Mutating a nanobody against a MaoC family dehydratase

The target was a MaoC family dehydratase from Escherichia albertii.

Target sequence: MTEAHIVAFAGITGDFFDVHMDDEFARQQGFPGRIAHGLLGLALTDGLKTRCTVRLRGIATLGWNWSFCEPLLPGDRISARICVVKKRPTKNSARGIVTFALQVINQQDVVIQQGETLLMMQY

Starting nanobody, numbered sequentially rather than by an antibody scheme: QVQLQESGGGLVQAGGSLRLSCAVSGITISRKALYWYRQAPGKQRELVAIIMNNDRTLYADSAKGRFTISRDNTKNTVYLQMDNLKPEDTAVYYCNAERNRRDYWGQGTQVTVSS

Structure prediction before any mutation:
């Protein structure tokens, strides 16, 4: 993850808050420099989930319950651990609602973001 | 070197309780998510419970409000309290942690629930 990702995400979302755009302001808040948007970390994680699980046929994301534990910094490398927690049937037996737990881990083996998502999936 | 050691399994009557422990060395659990899995004979290993580094917990449907995951960071130990046990809970129970994108498993502890 790079500063270019932060600038691009700011441009897409319109979130130009100084902690994401101004290194000096971010340092005044106690960070090493600018930090990524929390939602940028979540978006990158959702993308990682999709690329790593090409066999999963997701129909719709139904919800997220997400915690931002540590800042995501320029130069960080992130990975995600994904676990199936629950499966709930729907009236359509070819579909189910699956709860996934996710932990986002940086290059220092620190969980920086984590939570769960509910996904409607085709079996 | 990361090591996980489960204990507390055994034979119990249906409706009884057991408390499983997982002693962890080589990593500090306070900054990690920790997991309990189980594997019954002839079945795939399945997730039972997760405890996150902020103590948020998630449970599989098989736990059905009967199991409680917890941890003691000062002892670097994770627990699974199992109440109202049923014969279908019979399995080998494993604790699991991840470090550097690698899974670490304990040897497992057998839980047997008799009718």
């Amino acid at each position: 993850m790079t500063e270019a990702h932060i600038v691009a995400f700011a441009g897409i979302t319109g979130d130009f808050f100084d902690v994401h755009m101004d290194d000096e302001f971010a340092r005044q808040q106690g960070f090493p420099g600018r930090i990524a948007h929390g939602l940028l970390g979540l978006a990158l994680t959702d993308g990682l989930k999709t690329r790593c699980t090409v066999r999963l046929r997701g129909i719709a994301t139904l919800g997220w319950n997400w915690s931002f534990c540590e800042p995501l910094l320029p130069g960080d490398r992130i990975s995600a651990r994904i676990c199936v927690v629950k499966k709930r049937p729907t009236k359509n037996s070819a579909r189910g609602i699956v709860t996934f737990a996710l932990q986002v881990i940086n290059q220092q083996d620190v969980v920086i973001q984590q939570g769960e998502t509910l996904l409607m999936m085709q079996y | 070197q990361v090591q996980l050691q489960e204990s507390g399994g055994g034979l119990v009557q249906a409706g009884g309780s057991l408390r499983l422990s997982c002693a962890v060395s080589g990593i500090t659990i306070s900054r990690k998510a920790l997991y309990w899995y189980r594997q019954a004979p002839g079945k795939q290993r399945e997730l039972v419970a997760i405890i996150m580094n902020n103590d948020r917990t998630l449970y599989a449907d098989s736990a059905k409000g009967r199991f409680t995951i917890s941890r003691d960071n000062t002892k670097n130990t994770v627990y699974l309290q199992m109440d109202n046990l049923k014969p279908e809970d019979t399995a080998v129970y494993y604790c699991n942690a991840e470090r550097n994108r690698r899974d670490y498993w304990g040897q497992g502890t057998q839980v047997t629930v008799s009718s």

All structures and binding changes here were computed, reflecting how a structure prediction model judged each variant's interface, and none was measured.

The first trial was Tyr35Asp, in the nanobody's CDR1. The tyrosine had packed against the target's Arg81 and Cys83 and hydrogen bonded to Arg81 and Gln103. The mutation was predicted to destabilize the complex, and the variant could not be placed reliably. Aspartate complements arginine's charge, but it is probably too short to replace a ring lying across these strands.

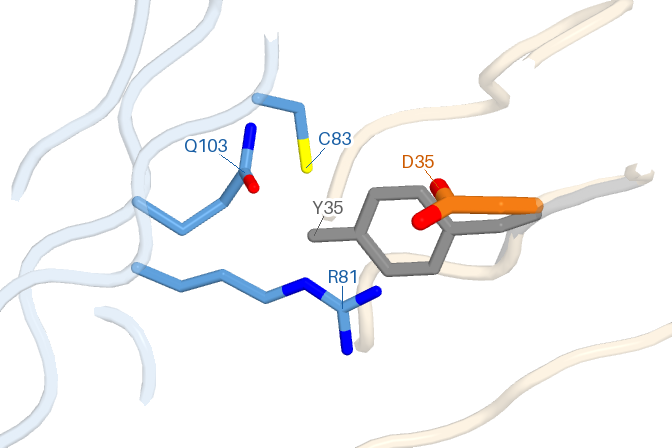
Tyr35Asp laid onto the earlier pose by the target's Arg81, Cys83 and Gln103, with the old side chain gray, the new one orange and target residues blue. Throughout, dashed lines are the polar contacts of just the one model drawn; the text goes by what most predictions agree on, which may be fewer bonds.

Next came Ala97Asp and Arg99Val in CDR3, where the old residues only grazed the target's Arg81 and Asp109, respectively. Together they were predicted to destabilize the complex. No dependable pose emerged, and such faint original contacts do not explain the loss.

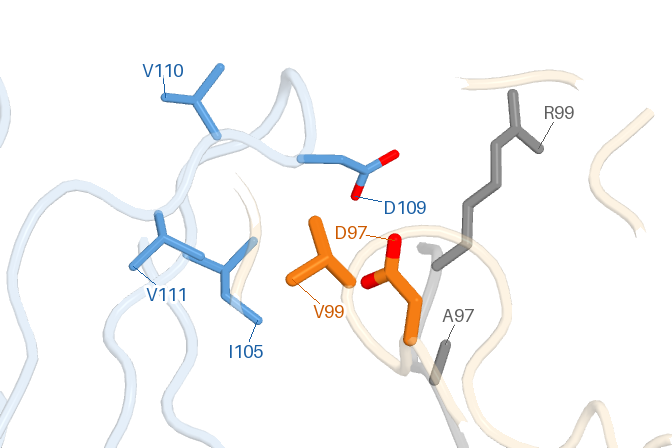
Ala97Asp and Arg99Val, with the target's Ile105, Asp109, Val110 and Val111.

Trial 3 paired Arg56Asn with Tyr59Phe in CDR2. The arginine had hydrogen bonded to and packed against the target's Asn65 and formed a salt bridge with Glu116, while the tyrosine brushed Val85 and Lys86. The prediction was a less stable complex, with an uncertain pose. Losing arginine's reach and charge is a plausible cause, though it was not tested alone.

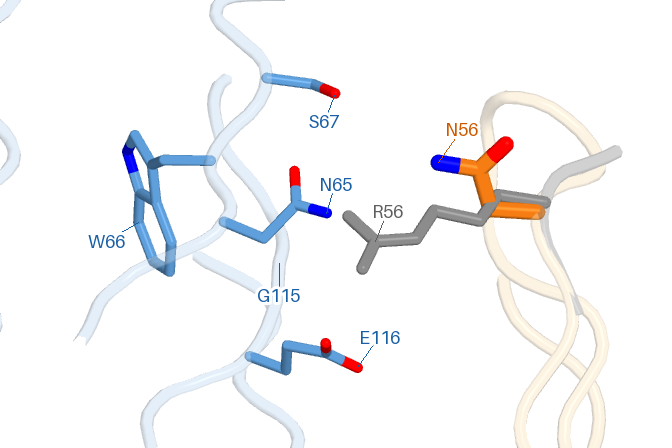
Arg56Asn laid onto the earlier pose, beside the target's Asn65, Ser67 and Glu116.

Asn53His changed a CDR2 residue that hydrogen bonded to the target's Gln114. It was predicted to destabilize the complex and left the binding geometry unresolved. Histidine can also form hydrogen bonds, but its ring may fit poorly where a small amide sat.

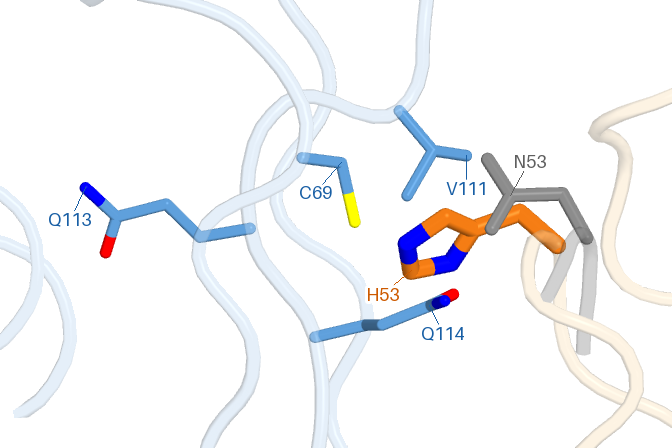
Asn53His laid onto the earlier pose, near the target's Cys69, Val111 and Gln114.

Lys32Arg altered a CDR1 residue that made a salt bridge with the target's Asp109 and a hydrogen bond to its backbone. This swap was predicted to stabilize the complex, and the variant became the parent sequence. Arginine kept both interactions. Its broad guanidinium group may engage the aspartate more readily, but the contacts themselves showed no reason for the gain.

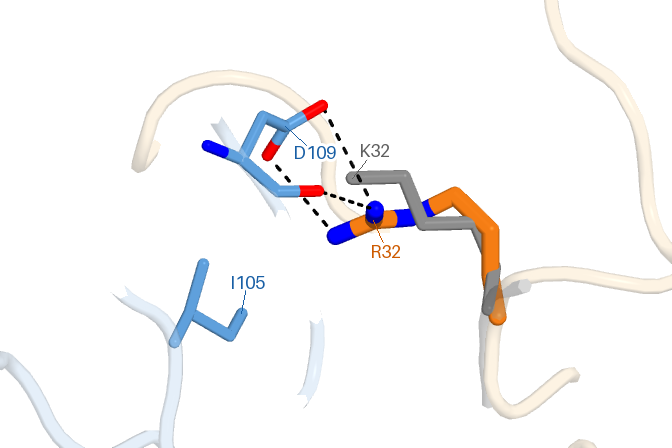
Lys32Arg, with the target's Ile105 and Asp109.

Trial 6 combined Glu98Leu and Asn100Arg in CDR3. The glutamate had packed against the target's Arg81, and the asparagine's backbone had hydrogen bonded to Asp109. A destabilized complex was predicted, without a trustworthy pose. Backbone bonds depend on loop shape, which either mutation might have disturbed.

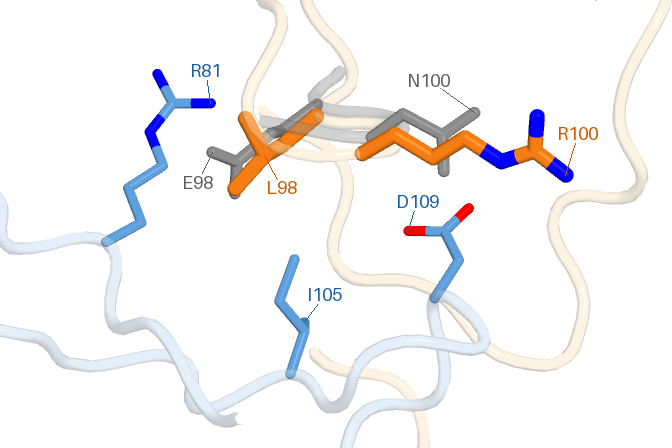
Glu98Leu and Asn100Arg, with the target's Arg81, Ile105 and Asp109.

Glu98Leu was then tried with Leu58Ile. The nanobody's Leu58, in CDR2, had rested on the target's Val85, Ala101 and Glu116, and its Glu98 on Arg81. The pair was predicted to stabilize the complex, and both entered the parent sequence. Ile58 packed on the target's Ala101, and Leu98 stayed against Arg81, whose long hydrocarbon stem can suit a nonpolar neighbor. The nanobody's Tyr35 and Tyr37 gained contacts with the target's Gln103 and Arg81, respectively, while its Ala33, Leu47 and Met52 lost some packing. Neither mutation earned sole credit, but the result cast suspicion on Asn100Arg in the previous trial.

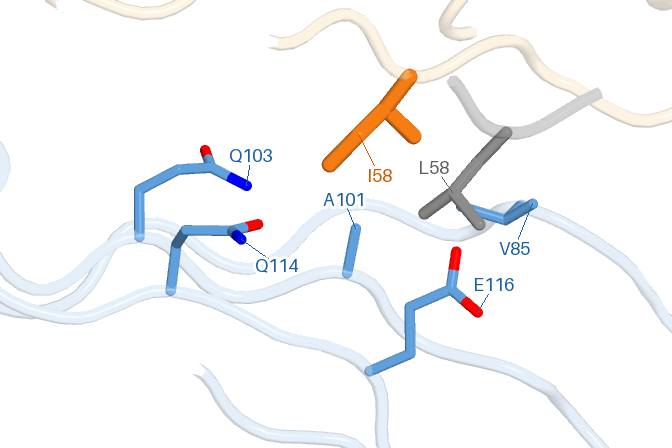
Leu58Ile among the target's Val85, Ala101, Gln103, Gln114 and Glu116.

Leu98Glu and Arg99Tyr followed, replacing a leucine that lay against the target's Arg81 and an arginine that skimmed Asp109. They were predicted to destabilize the complex severely, and no reliable pose was found. Both trials that removed the nanobody's Arg99 had now fared poorly, hinting that its charge or its role in the loop mattered, although each included another mutation.

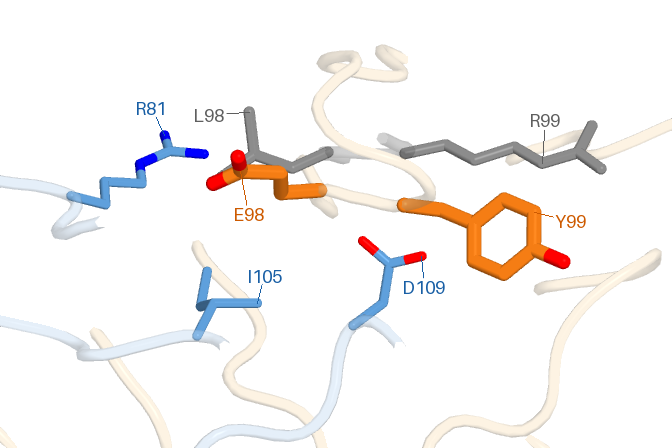
Leu98Glu and Arg99Tyr, with the target's Arg81, Ile105 and Asp109.

Trial 9 joined Asn54Gly to Tyr59Phe. In the parent sequence, these CDR2 residues made only glancing contact with the target's Cys69 and Val85, respectively. The combination was predicted to stabilize the complex, and both were carried forward. Gly54 had no lasting target contact, and Phe59 still just brushed Val85. Elsewhere, the nanobody's Arg31 gained a salt bridge with the target's Glu70, packing on Val110 and a backbone-to-backbone hydrogen bond with Val111, while the nanobody's Tyr37 and Leu47 lost some packing. Glycine's flexibility may have let the loops settle differently, though the two mutations were not separated.

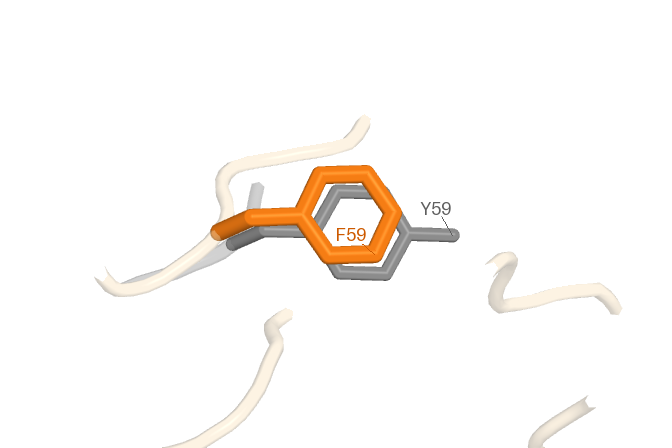
Tyr59Phe, with no target residue close enough to be drawn.

Tyr35Glu came with Arg101Tyr. The tyrosine had packed on the target's Arg81, Cys83 and Gln103 and hydrogen bonded to Gln103, while the CDR3 arginine leaned on Ser79. These mutations were predicted to destabilize the complex. Glu35 formed a salt bridge with the target's Arg81 and kept the bond to Gln103, and Tyr101 still met Ser79. However, the ring's packing was gone, and the nanobody's Ile50 lost its contacts with the target's Cys83 and Gln103. A new charge pair apparently could not make up for that.

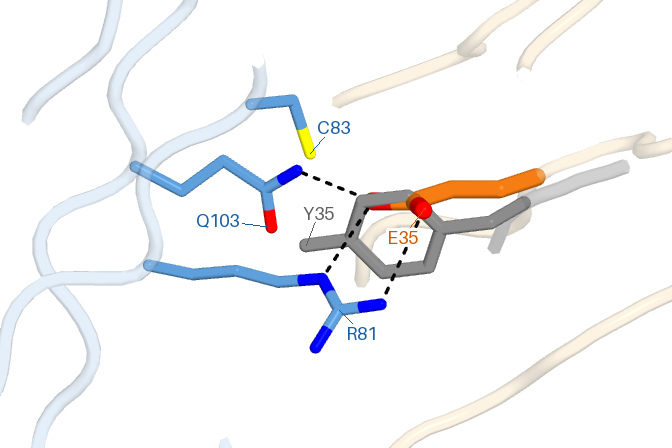
Tyr35Glu beside the target's Arg81, Cys83 and Gln103.

Trial 11 made Tyr35Ser, at the same ring, and Met52Tyr, at a CDR2 residue packed against the target's Gln103 and Gln114. The predicted destabilization was large. Tyr52 kept methionine's partners, but Ser35 made no consistent contact. The nanobody's Tyr37 also lost its bond to the target's Arg81, and its Ile50 came away from Gln103. The gap left by the small serine seems the likelier cause.

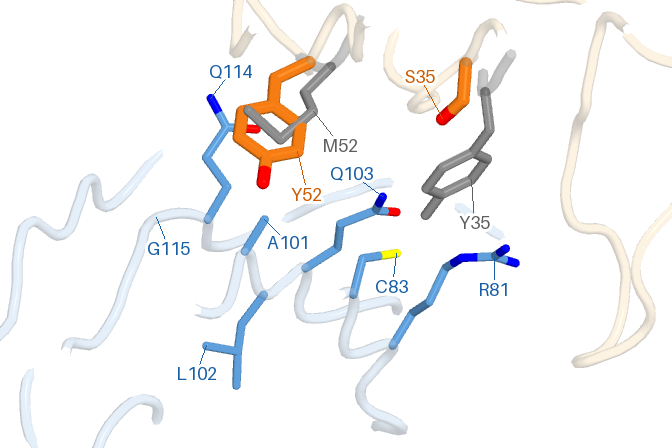
Tyr35Ser and Met52Tyr, with target residues including Arg81, Cys83, Gln103 and Gln114.

Asn96Arg and Arg101Lys changed two CDR3 residues, the first hydrogen bonded to the target's Arg81 and the second packed on Ser79. The complex was predicted to lose stability. Arg96 put a positive charge close to the target's Arg81, which also lost its bond from the nanobody's Tyr37, and Lys101 only grazed the target's Ser79 and Asp109. Repulsion between the arginines probably contributed.

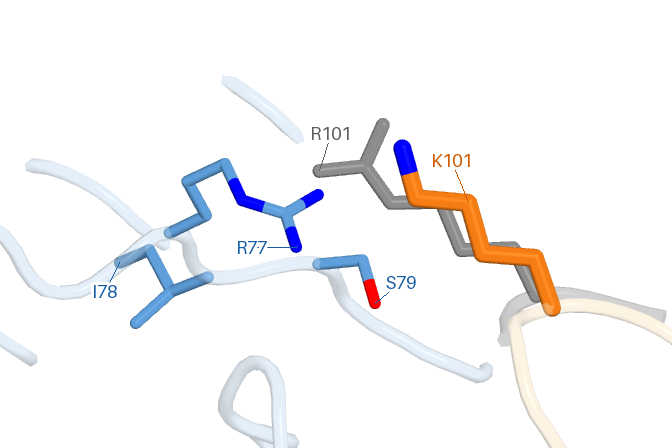
Arg101Lys, with the target's Arg77, Ile78 and Ser79.

Trial 13 brought together Asn53Ser and Ile58Leu. By now the asparagine packed on the target's Cys69 and Val111 and hydrogen bonded to Glu70, to the backbone of Val111 and, through its own backbone, to Gln114. The isoleucine lay on the target's Val85, Ala101 and Glu116. The pair was predicted to destabilize the complex sharply. Ser53 kept the packing and the bond to Gln114 but lost the other bonds, and Leu58 no longer packed on Val85. Serine likely lacked the amide's reach, though the leucine may have shared the blame.

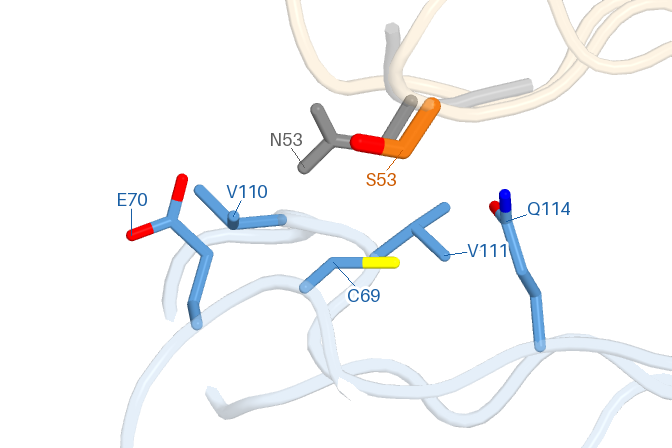
Asn53Ser among the target's Cys69, Glu70, Val110, Val111 and Gln114.

Arg31Asn and Arg32Gln replaced the CDR1 residues that formed salt bridges with the target's Glu70 and Asp109, respectively. The outcome was a predicted destabilization. Asn31 retained the backbone bond to the target's Val111 but not the packing on Val110, and Gln32 still lay against Asp109. Both salt bridges vanished, suggesting that these acidic target loops favor positive charge over neutral amides.

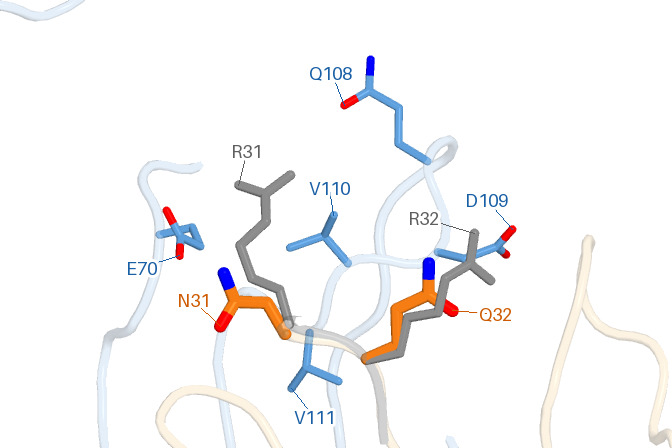
Arg31Asn and Arg32Gln, with target residues including Glu70, Asp109, Val110 and Val111.

Tyr35Arg and Asn53Asp altered the ring over the target's Arg81, Cys83 and Gln103 and the amide bonded to Glu70 and Val111. They were predicted to destabilize the complex greatly, and the variant had no convincing pose. In the parent's arrangement, each would face a like charge on the target, Arg35 meeting Arg81 and Asp53 meeting Glu70, so either could have been responsible.

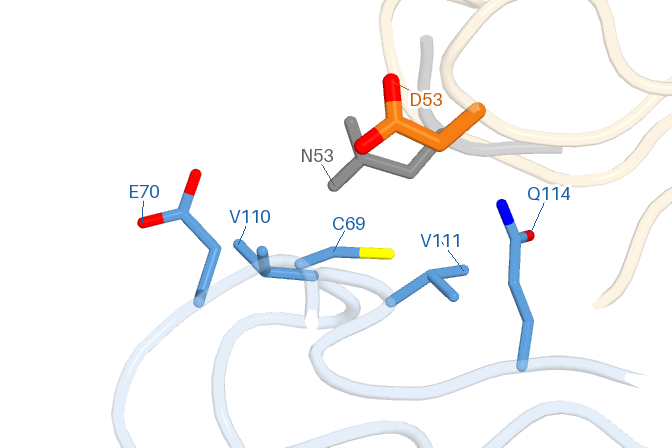
Asn53Asp, with the target's Cys69, Glu70, Val110, Val111 and Gln114.

Trial 16 combined Arg32Tyr with Arg56His. The first arginine had packed and paired with the target's Asp109, and the second now hydrogen bonded to Ser67. A much less stable complex was predicted. Tyr32 packed on the target's Asp109 and Val110 and bonded to the Gln108 backbone, while His56 bonded to Gln114. The nanobody's Arg99 took over the salt bridge with Asp109, but its Leu98 and Arg101 lost their packing on the target's Arg81 and Ser79. The new contacts may have come at the cost of CDR3's fit.

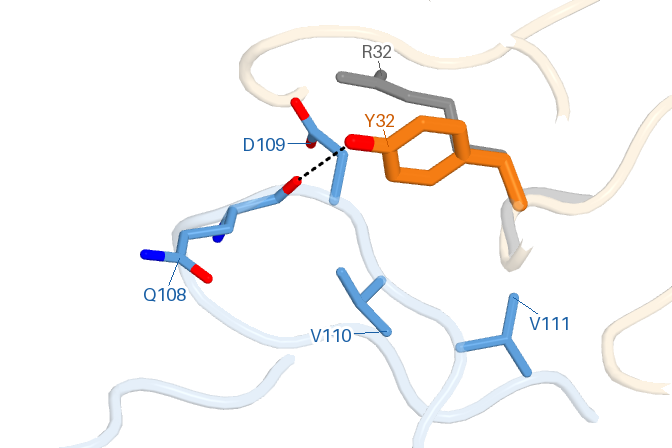
Arg32Tyr beside the target's Gln108, Asp109, Val110 and Val111.

Arg32Lys and Tyr35Phe changed the partner of the target's Asp109 and the tyrosine whose hydroxyl could bond to Gln103. Predicted stability was essentially unchanged, and the parent sequence stayed. Lys32 packed on Asp109 without a salt bridge, Phe35 kept the packing on the target's Arg81, Cys83 and Gln103, and the nanobody's Asp61 gained a salt bridge with the target's Lys86. This suggested that the ring at position 35 mattered more than its hydroxyl, and that arginine's earlier advantage over lysine depended on context or was offset here.

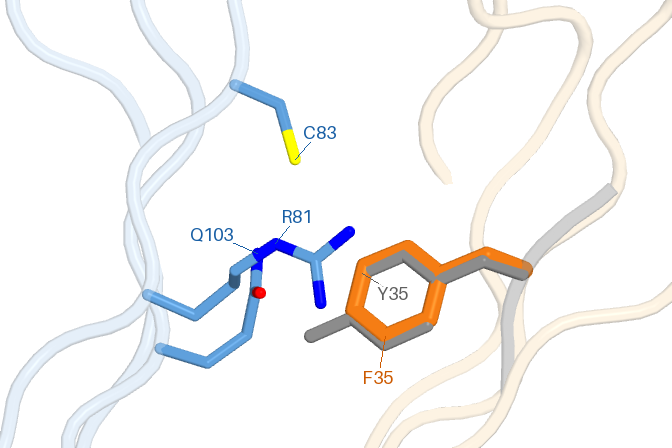
Tyr35Phe, with the target's Arg81, Cys83 and Gln103.

Ile50Asn replaced a CDR2 side chain packed against the target's Cys83 and Gln103. On its own, it was predicted to destabilize the complex substantially. Asn50 hydrogen bonded to Gln103 but lost the packing. A polar group pays a price for leaving water, and the new bond probably could not replace isoleucine's nonpolar fit.

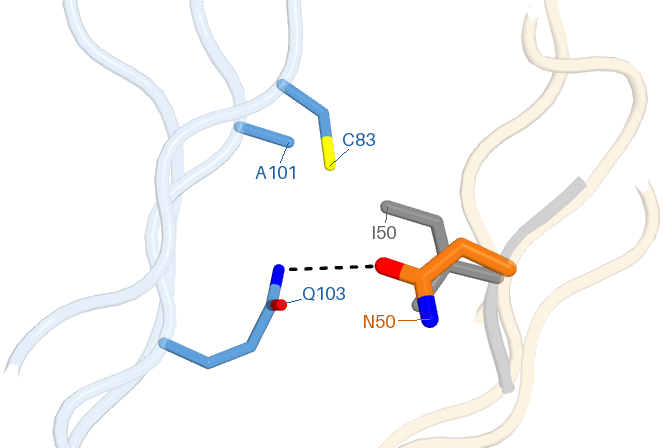
Ile50Asn near the target's Cys83, Ala101 and Gln103.

Arg32Tyr was also tried with Asn96Arg, replacing the salt bridge partner of the target's Asp109 and a hydrogen bond partner of Arg81. The prediction was a heavily destabilized complex, with no pose that could be trusted. Both mutations had appeared in unfavorable pairs before, and losing an attraction while adding a repulsion would fit this result.

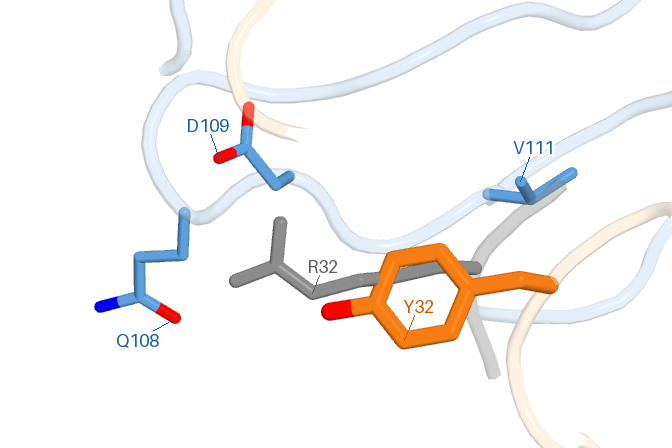
Arg32Tyr, with the target's Gln108, Asp109 and Val111.

The best design overall came from trial 9 and carried Lys32Arg, Asn54Gly, Leu58Ile, Tyr59Phe and Glu98Leu. It was predicted to form a far more stable complex than the starting nanobody, with moderate confidence in the modelled interface.

Final sequence: QVQLQESGGGLVQAGGSLRLSCAVSGITISRRALYWYRQAPGKQRELVAIIMNGDRTIFADSAKGRFTISRDNTKNTVYLQMDNLKPEDTAVYYCNALRNRRDYWGQGTQVTVSS

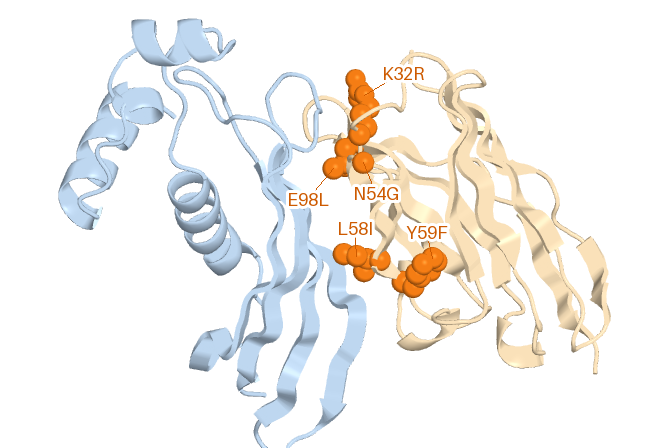
The whole final complex, with the target pale blue, the nanobody pale orange and the side chains that differ from the start as orange spheres.

Against this target, the predictions favor nonpolar packing over the strands bearing Arg81, Cys83 and Gln103, supplied by an aromatic ring at nanobody position 35 and isoleucine at 50. The best design extended that packing with Met52, Ile58 and Leu98, and met the target's Arg81 with hydrogen bonds from Tyr37 and Asn96 and a salt bridge from Asp103. At the target's acidic loops, the predictions favor positive side chains at nanobody positions 31 and 32, facing Glu70 and Asp109, and asparagine at 53, bonding to Glu70 and the Val111 backbone. They also lean toward keeping the nanobody's Arg56, Arg99 and Asn100, though these were changed only in pairs. They disfavor positive charge beside the target's Arg81, negative charge beside its Glu70, and trading the packing at nanobody positions 35 or 50 for a new hydrogen bond or salt bridge.